Side-chain requirements of a nanobody directed at a Frankia excisionase-family protein

The target, a DNA-binding protein of the excisionase family from an unclassified Frankia, possibly a single domain of it, has the sequence MAIPRLADAGPPPVLHSPEGGARQLGISRAQMFKLLATGEVASVKIGRLRRIPHGSLVAYVERLQTEQGAA

The starting nanobody (VHH) has the sequence QVQLQESGGGLVQAGGSLRLSCAVSGSKSISIDYGWYRQAPGKQREFVASISSSQKQSYRDSVKGRFTISRDNAKNTVYLQMNSLKPEDTAVYYCNAFDDDDEDDSDDLLYWGQGTQVTVSS

Predicted starting complex, target first:
């Protein structure tokens, strides 16, 4: 699915849905849930809803860059 | 609400085999993925295997060829056949479920069992 660039522009959510977080990383929902299951992407709960702080997505990307860049 | 219960863990000699089972109950969609994860003391939980509602399997590289995940949808049970076990496979094994239903972005879509201990002696 092509997502319109800039047409959805606005401040990033403080908390993302798992689907929204997956879109931010360019991965599938199933891949996102694997990251959540291992704790590689940290999440919080609001009631029954699992939400991903924006910083958790950034931290994950930074860890990947460090791991692959240091190697 | 999905509930998961693992069984089949135990003590086994290196090179041996074990079969883990995960019984699934409660309300769930038909589009549900299952997985096995493991955690040794002092280590981060790691992915072992997963199986999608369409029977697509995925494995951690270190277990490929030794472990096989399968599911019996009629019995709502997931299995992990573990062959050629090594001491480094020693861990608590957790079954999980990911309910791939787009109905809501609910974190209730990610469910865990209580775990079953697998100990592989050399």
């Amino acid at each position: 699915m092509a997502i319109p660039r800039l047409a959805d522009a606005g401040p990033p959510p403080v908390l993302h849905s798992p689907e929204g977080g997956a879109r931010q990383l360019g991965i599938s929902r199933a891949q996102m849930f694997k990251l959540l299951a291992t704790g590689e992407v940290a999440s919080v709960k609001i009631g029954r809803l699992r939400r991903i702080p924006h910083g958790s997505l950034v931290a994950y990307v930074e860890r990947l860059q460090t791991e692959q860049g240091a190697a | 609400q999905v509930q998961l219960q693992e069984s089949g863990g135990g003590l086994v000699q290196a090179g041996g085999s074990l079969r883990l089972s995960c019984a699934v109950s409660g309300s769930k969609s038909i589009s549900i993925d299952y997985g096995w994860y493991r955690q040794a003391p002092g280590k981060q939980r790691e992915f072992v295997a997963s199986i999608s509602s369409s029977q697509k399997q995925s494995y951690r590289d270190s277990v490929k060829g030794r472990f096989t995940i399968s599911r019996d949808n009629a019995k709502n049970t997931v299995y992990l056949q573990m062959n050629s076990l090594k001491p480094e496979d020693t861990a608590v094994y957790y079954c999980n479920a990911f309910d791939d239903d787009d109905e809501d972005d609910s974190d209730d879509l990610l469910y865990w069992g209580q775990g079953t201990q697998v100990t592989v002696s050399s």

The site comprises a helical face (Arg29, Ala30, Phe33, Lys34, Leu36, Ala37, Thr38), a neighbouring basic loop and strand (Arg48, Leu49, Arg50, Arg51), and a stretch from Ser17 to Glu19. The nanobody initially meets the helix with framework residues Tyr37, Phe47 and Trp112, CDR2 residue Ser50, and CDR3 residues Phe98, Asp100, Leu109 and Leu110. Its aspartate-rich CDR3 also reaches Arg48 and Arg51. Numbering is sequential along each chain and follows no antibody scheme.

All structures and effects on binding described here are computed rather than measured. Mutations always refer to the binder. Each design is made from, and compared with, the incumbent, the best design so far, which is replaced only where stated.

The first design, F98Y+L109Q in CDR3, is predicted to be neutral for binding. In the incumbent, Phe98 rests against target Arg29, Ala30 and Phe33, and Leu109 against Phe33. Both replacements are more polar, but the variant cannot be placed reliably, leaving their contacts unknown.

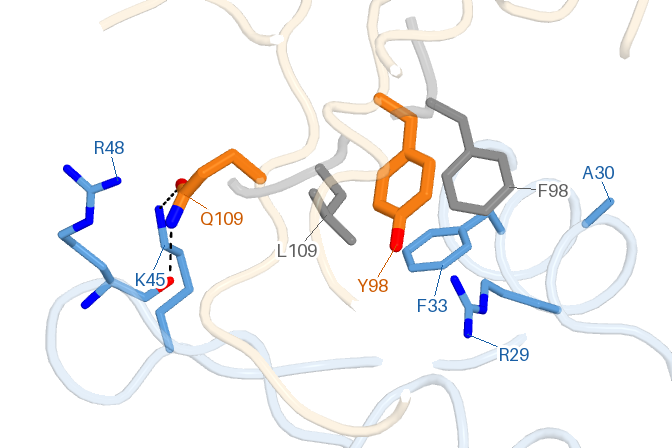
F98Y+L109Q near target Arg29, Ala30 and Phe33, with old side chains gray, new ones orange and target residues blue. Throughout, dashed lines are the polar contacts of just the one model drawn; some don't hold up in repeat predictions, and the text doesn't count them.

The modelled outcome of D99I+S106N for engagement of the target is a loss. In CDR3, Asp99 only grazes target Arg29, and Ser106 grazes Arg48 and Leu49. Removing an acid near this basic surface might be costly, but no dependable pose emerges to support an explanation.

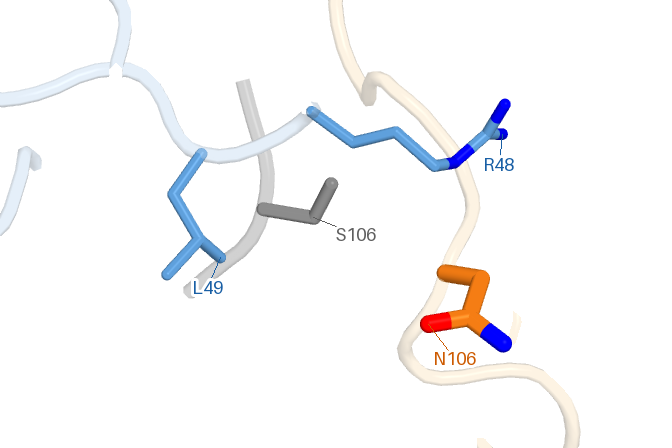
S106N laid onto the earlier pose, beside target Arg48 and Leu49.

S31R+F98H is expected to leave the binder about as potent as the incumbent. CDR1 position 31 makes no lasting contact before or after. His98 keeps target Phe33 but gives up Arg29 and Ala30, and binder Leu110 leaves Leu36. A smaller ring therefore appears sufficient at 98.

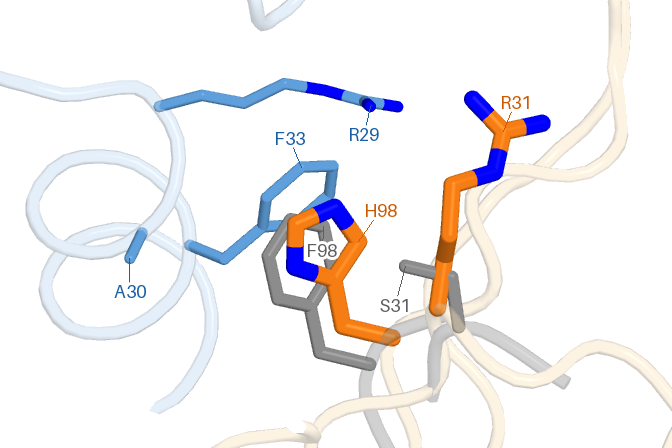
F98H+S31R, with target Arg29, Ala30 and Phe33.

The computed effect of S58Y+D108F is unfavorable. Ser58 in CDR2 brushes target Lys34, while Asp108 in CDR3 forms a backbone-to-backbone hydrogen bond with Arg48. Large rings may suit these charged surroundings poorly, although the variant's placement is too uncertain to tell.

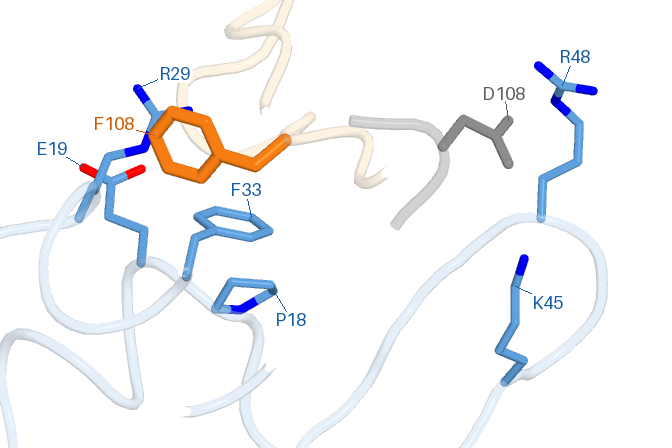
D108F laid onto the earlier pose, among target Arg29, Phe33, Lys45 and Arg48.

For N96V+F98W+S106Y, the prediction is a loss of engagement. Asn96, at the base of CDR3, lightly touches target Ala37. Tryptophan could crowd the helix where Phe98 fits, and tyrosine adds bulk near Arg48, but without a reliable pose no single cause can be identified.

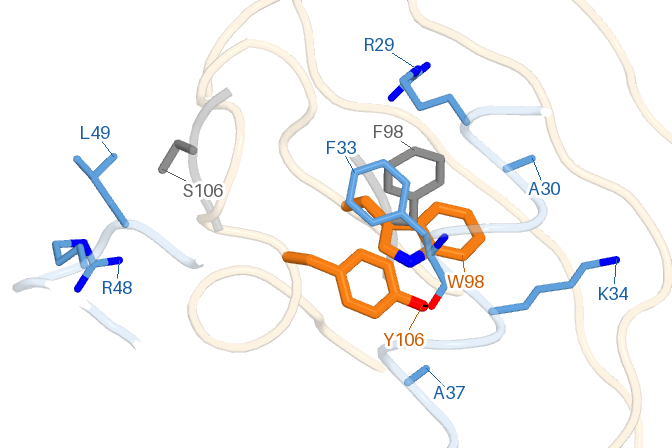
F98W+S106Y, with target Arg29, Phe33, Arg48 and Leu49.

F98Y+S106D+L110M is predicted to make the binder more potent. Tyr98 retains only target Phe33. Asp106 replaces a glancing contact with packing and a salt bridge to Arg51. Met110 keeps the leucine's contacts with Phe33 and Leu36 and extends to Ala37 and Arg50, while binder Asp100 now also lies against Arg29. Charge pairing and the reach of a flexible hydrophobic chain plausibly both contribute. All three mutations are carried forward in the new incumbent.

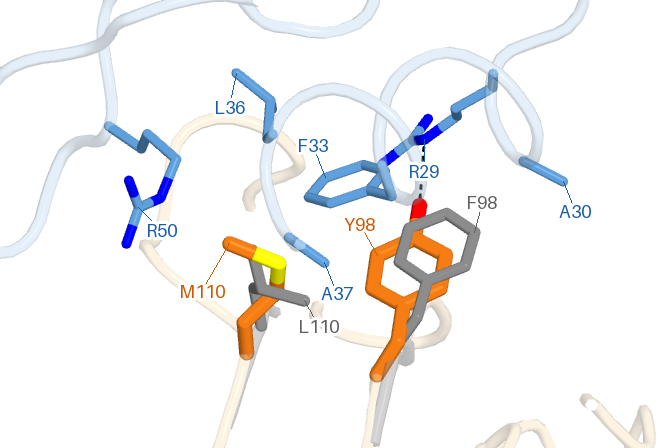
L110M+F98Y, with target Phe33, Leu36, Ala37 and Arg50.

S58D+D100E is favorable for binding in the model. Ser58, which by now hydrogen-bonds to target Lys34, gives way to an aspartate that forms a salt bridge with it. Glu100 exchanges the aspartate's packing and salt bridge with Arg29 for a backbone hydrogen bond. The new ion pair is the more obvious source of the gain, though it is not isolated. This design becomes the incumbent.

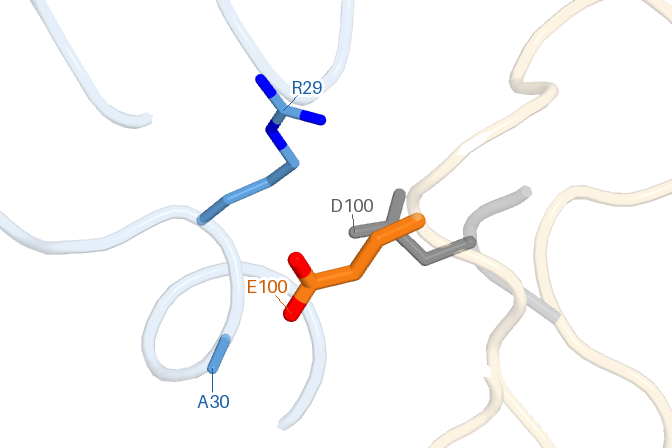
D100E beside target Arg29 and Ala30.

The computed outcome of D58N+D108S is a large loss. Asp58 pairs with target Lys34, and Asp108 in this incumbent lies against Lys45 and Arg50, forming salt bridges with both. Neutral replacements cannot sustain these ion pairs, a likely reason for the decline, though no trustworthy pose is obtained.

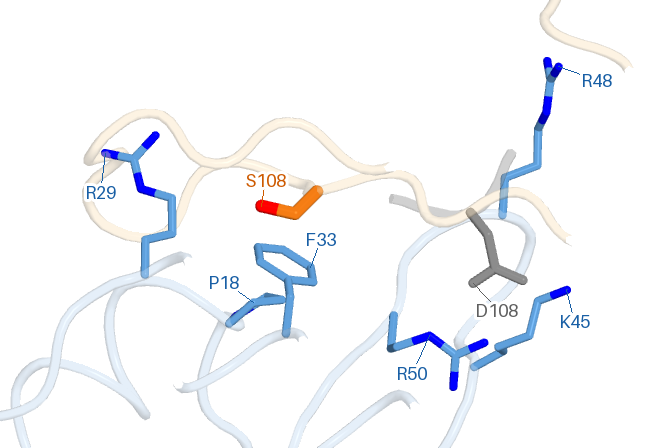
D108S laid onto the earlier pose, near target Lys45, Arg48 and Arg50.

S50Q+D107E+D108K may, by prediction, render the binder less potent. Gln50 skims target Lys34, as the serine does. Glu107 loses the aspartate's packing and salt bridge with Arg48 and merely brushes Leu49. Lys108 leaves Lys45 and Arg50 for Phe33, bringing its positive charge close to Arg29. Lost attraction and added repulsion could both be responsible.

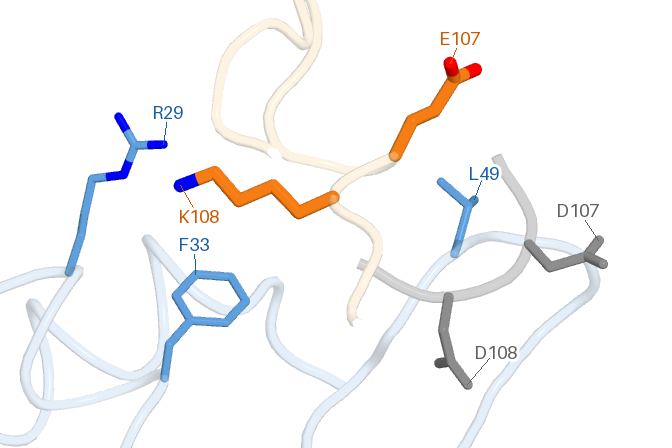
D108K+D107E with target Arg29, Phe33 and Leu49, the old binder laid onto the new pose.

The predicted effect of D58N+Y98K is strongly unfavorable. It removes both the charge paired with target Lys34 and the ring resting on Phe33, and adds a cation facing a basic helix. The variant has no well-defined pose, but D58N has now accompanied a large decline with two different partners.

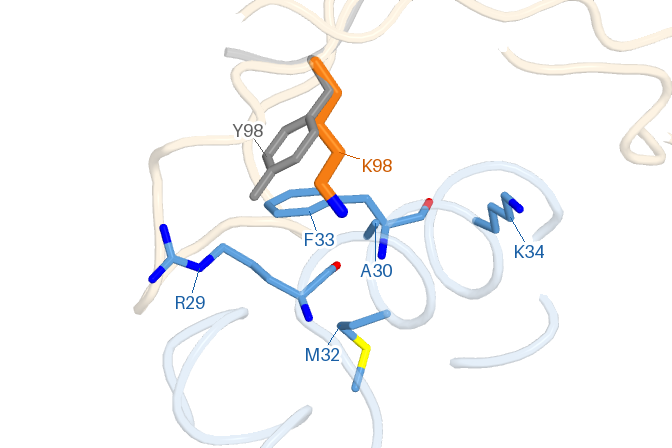
Y98K laid onto the earlier pose, near target Arg29, Phe33 and Lys34.

For Y98E+M110L, modelled engagement falls sharply. Glu98 still touches target Phe33 and gains a salt bridge to Arg29. However, Leu110 only grazes Phe33 and Arg50, abandoning Leu36 and Ala37, and binder Glu100 loses its backbone bond to Arg29. An added ion pair apparently cannot compensate for thinner hydrophobic packing.

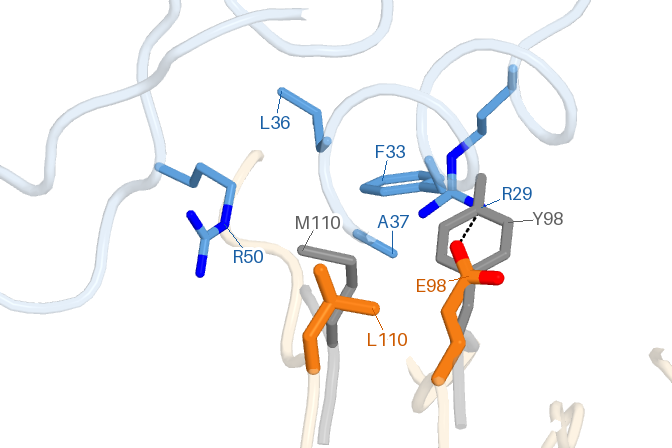
M110L+Y98E, with target Arg29, Phe33, Leu36, Ala37 and Arg50.

D104Y+L109P is expected to make the binder less potent. Neither original residue holds the target steadily in the incumbent, and neither does Tyr104. Pro109 gains packing on target Phe33, binder Asp106 meets Leu49, and binder Gln44 hydrogen-bonds to the Gly39 backbone, but Glu100 again loses its bond to Arg29. Proline may constrain the loop unhelpfully; the contacts alone do not explain the result.

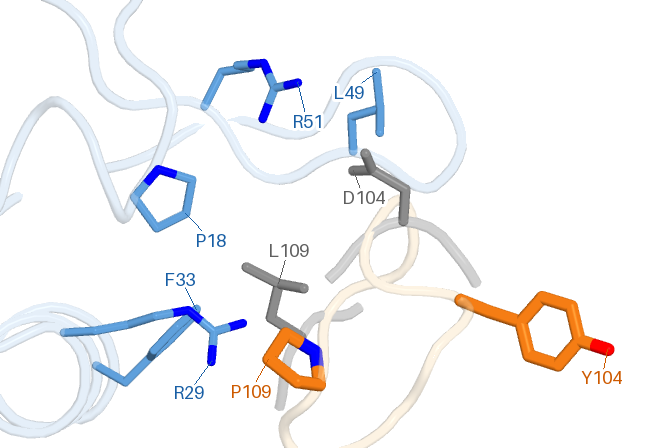
L109P+D104Y, with target Arg29, Phe33, Leu49 and Arg51.

S50D+D58E+D106T is computed to be unfavorable. Asp50 and Glu58 both form salt bridges with target Lys34, and binder Asp105 gains one with Arg51. Thr106 brushes Arg48 and Leu49, whereas Asp106 no longer has a stable partner in the incumbent. The contacts offer no clear cause, and show that extra salt bridges need not improve a design.

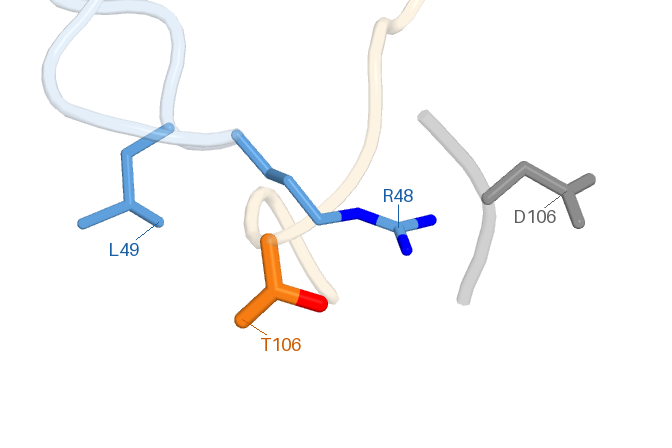
D106T with target Arg48 and Leu49, the old binder laid onto the new pose.

The predicted outcome of D58Q+D107E+D108Y is a loss of engagement. Gln58 reduces the salt bridge with target Lys34 to a hydrogen bond, Glu107 retains just a light touch on Arg48, and Tyr108 makes no persistent contact. Ion pairs disappear at every mutated position, so the cost may be shared.

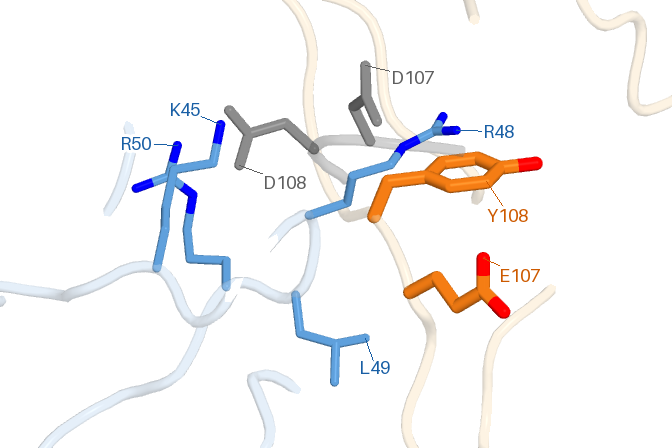
D108Y+D107E, with target Lys45, Arg48, Leu49 and Arg50.

D107E+M110L lowers the binder's modelled potency. Glu107 once more fails to reproduce the salt bridge with target Arg48 and only skims that residue and Leu49. Leu110 covers Phe33 and Leu36 but not Ala37 or Arg50. Even conservative exchanges seem to matter here, perhaps because side-chain length and branching determine the fit.

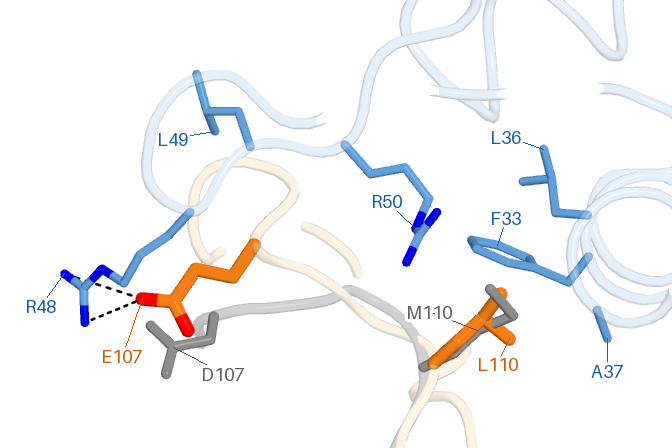
M110L+D107E, with target Phe33, Leu36, Ala37, Arg48 and Arg50.

D58R+D104K is predicted to be strongly unfavorable. The variant cannot be positioned with confidence, but arginine replaces the partner of target Lys34 with a like charge, making repulsion a reasonable inference. Asp104 has no regular partner, although reversing its charge could also weaken general attraction to the basic site.

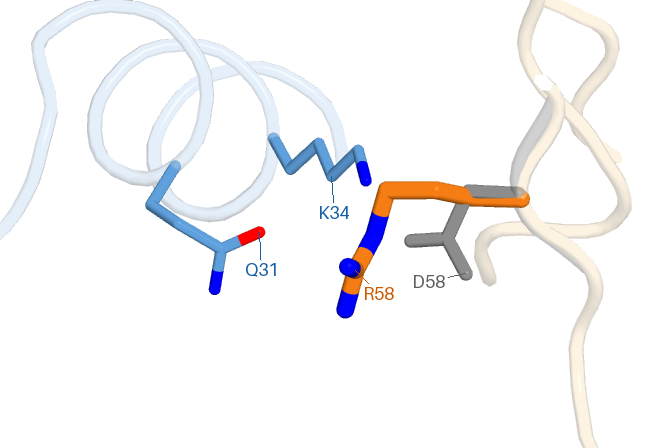
D58R laid onto the earlier pose, near target Gln31 and Lys34.

The outcome of S29F+S54N+Y98H is essentially no change in computed engagement. Positions 29 in CDR1 and 54 in CDR2 remain without steady contacts, and His98 lies on target Phe33 as tyrosine does. This agrees with the earlier histidine variant and suggests that either ring serves.

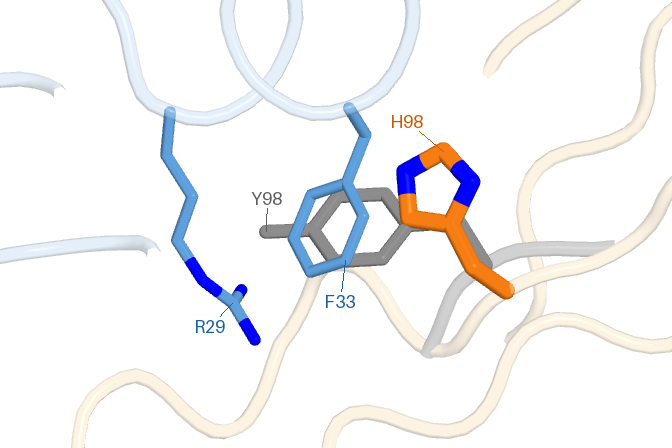
Y98H beside target Arg29 and Phe33.

D107L+D108S is expected to leave the binder about equally potent. Leu107 trades the salt bridge with target Arg48 for packing on Leu49, while Ser108 loses its ion pairs and only brushes Arg48 and Arg50. Hydrophobic contact may offset the lost charges. Neither aspartate is therefore indispensable, which points toward D58N as the main liability in the earlier D58N+D108S design.

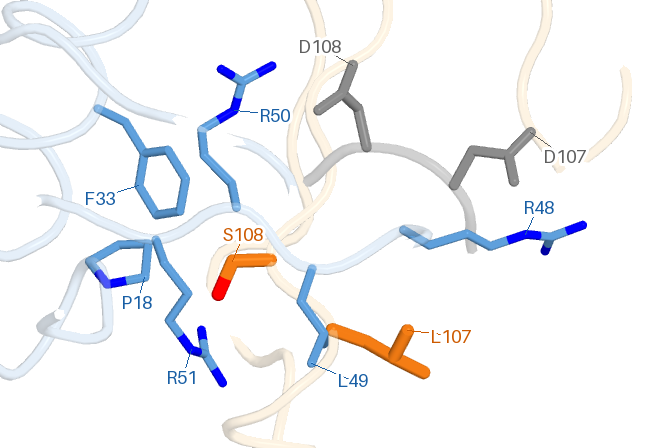
D108S+D107L with target Arg48, Leu49 and Arg50, the old binder laid onto the new pose.

The modelled effect of S52E+D99Y is favorable. CDR2 position 52 has no lasting contact in either form. Tyr99, unlike the aspartate, makes a backbone hydrogen bond to target Arg29. Elsewhere in CDR3, Tyr98 gains Ala30 and Asp106 pairs with Arg48, while the Asp107 bridge to Arg48 and the Asp108 bridge to Arg50 are lost and Asp102 approaches the like-charged Glu19. The gain may reflect a resettled loop or the added charge at 52; the mutations are not separated. Both are retained.

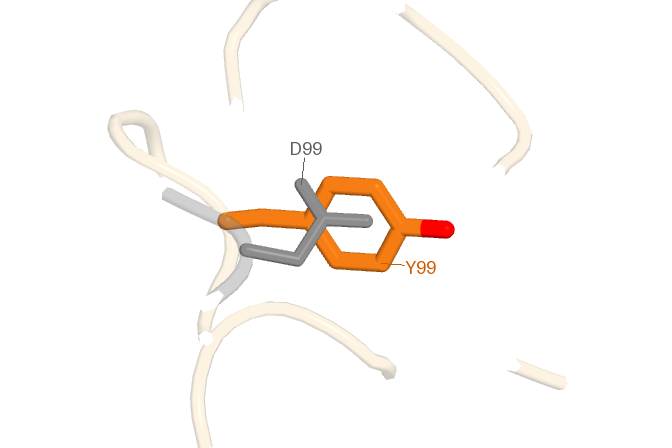
D99Y, with no target residue close enough to be drawn.

This design, S52E+S58D+F98Y+D99Y+D100E+S106D+L110M relative to the start, is the best overall. It is predicted to bind far better than the starting nanobody, with moderate confidence in the interface. Its sequence is QVQLQESGGGLVQAGGSLRLSCAVSGSKSISIDYGWYRQAPGKQREFVASIESSQKQDYRDSVKGRFTISRDNAKNTVYLQMNSLKPEDTAVYYCNAYYEDDEDDDDDLMYWGQGTQVTVSS

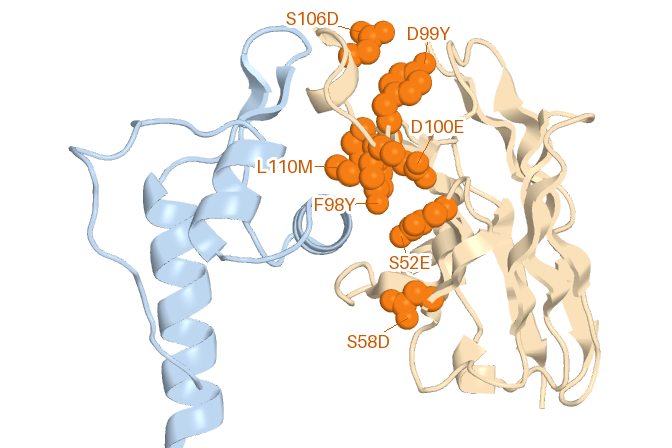
The final complex, with the target pale blue, the binder pale orange and side chains that differ from the start as orange spheres.

The predictions favor a hydrophobic centre with selectively placed acids around it. Binder Met110 spans target Phe33, Leu36, Ala37 and Arg50, more than leucine covers. Position 98 suits a single aromatic ring against Phe33, whether phenylalanine, tyrosine or histidine. The untested framework residues complete this surface: Tyr37 and Trp112 at target Ala37, Phe47 at Lys34, and Gln44 at the Thr38 backbone.

Opposite target Lys34, aspartate is the preferred residue at binder position 58. Along CDR3, Tyr99, Glu100 and Asp107 finally hold Arg29 through backbone hydrogen bonds, while Asp106 pairs with Arg48 and Asp108 with Arg51. These partners shift between designs, so an acidic loop appears useful without every ion pair being essential. Positions 29, 31 and 54 seem tolerant of change.

The predictions disfavor positive charge at 58, 98 or 108, asparagine at 58, tryptophan or glutamate at 98, glutamate at 107, proline at 109 and a return to leucine at 110. Because every mutation is tested in company, these preferences remain inferences, firmest where the same trend recurs with different partners.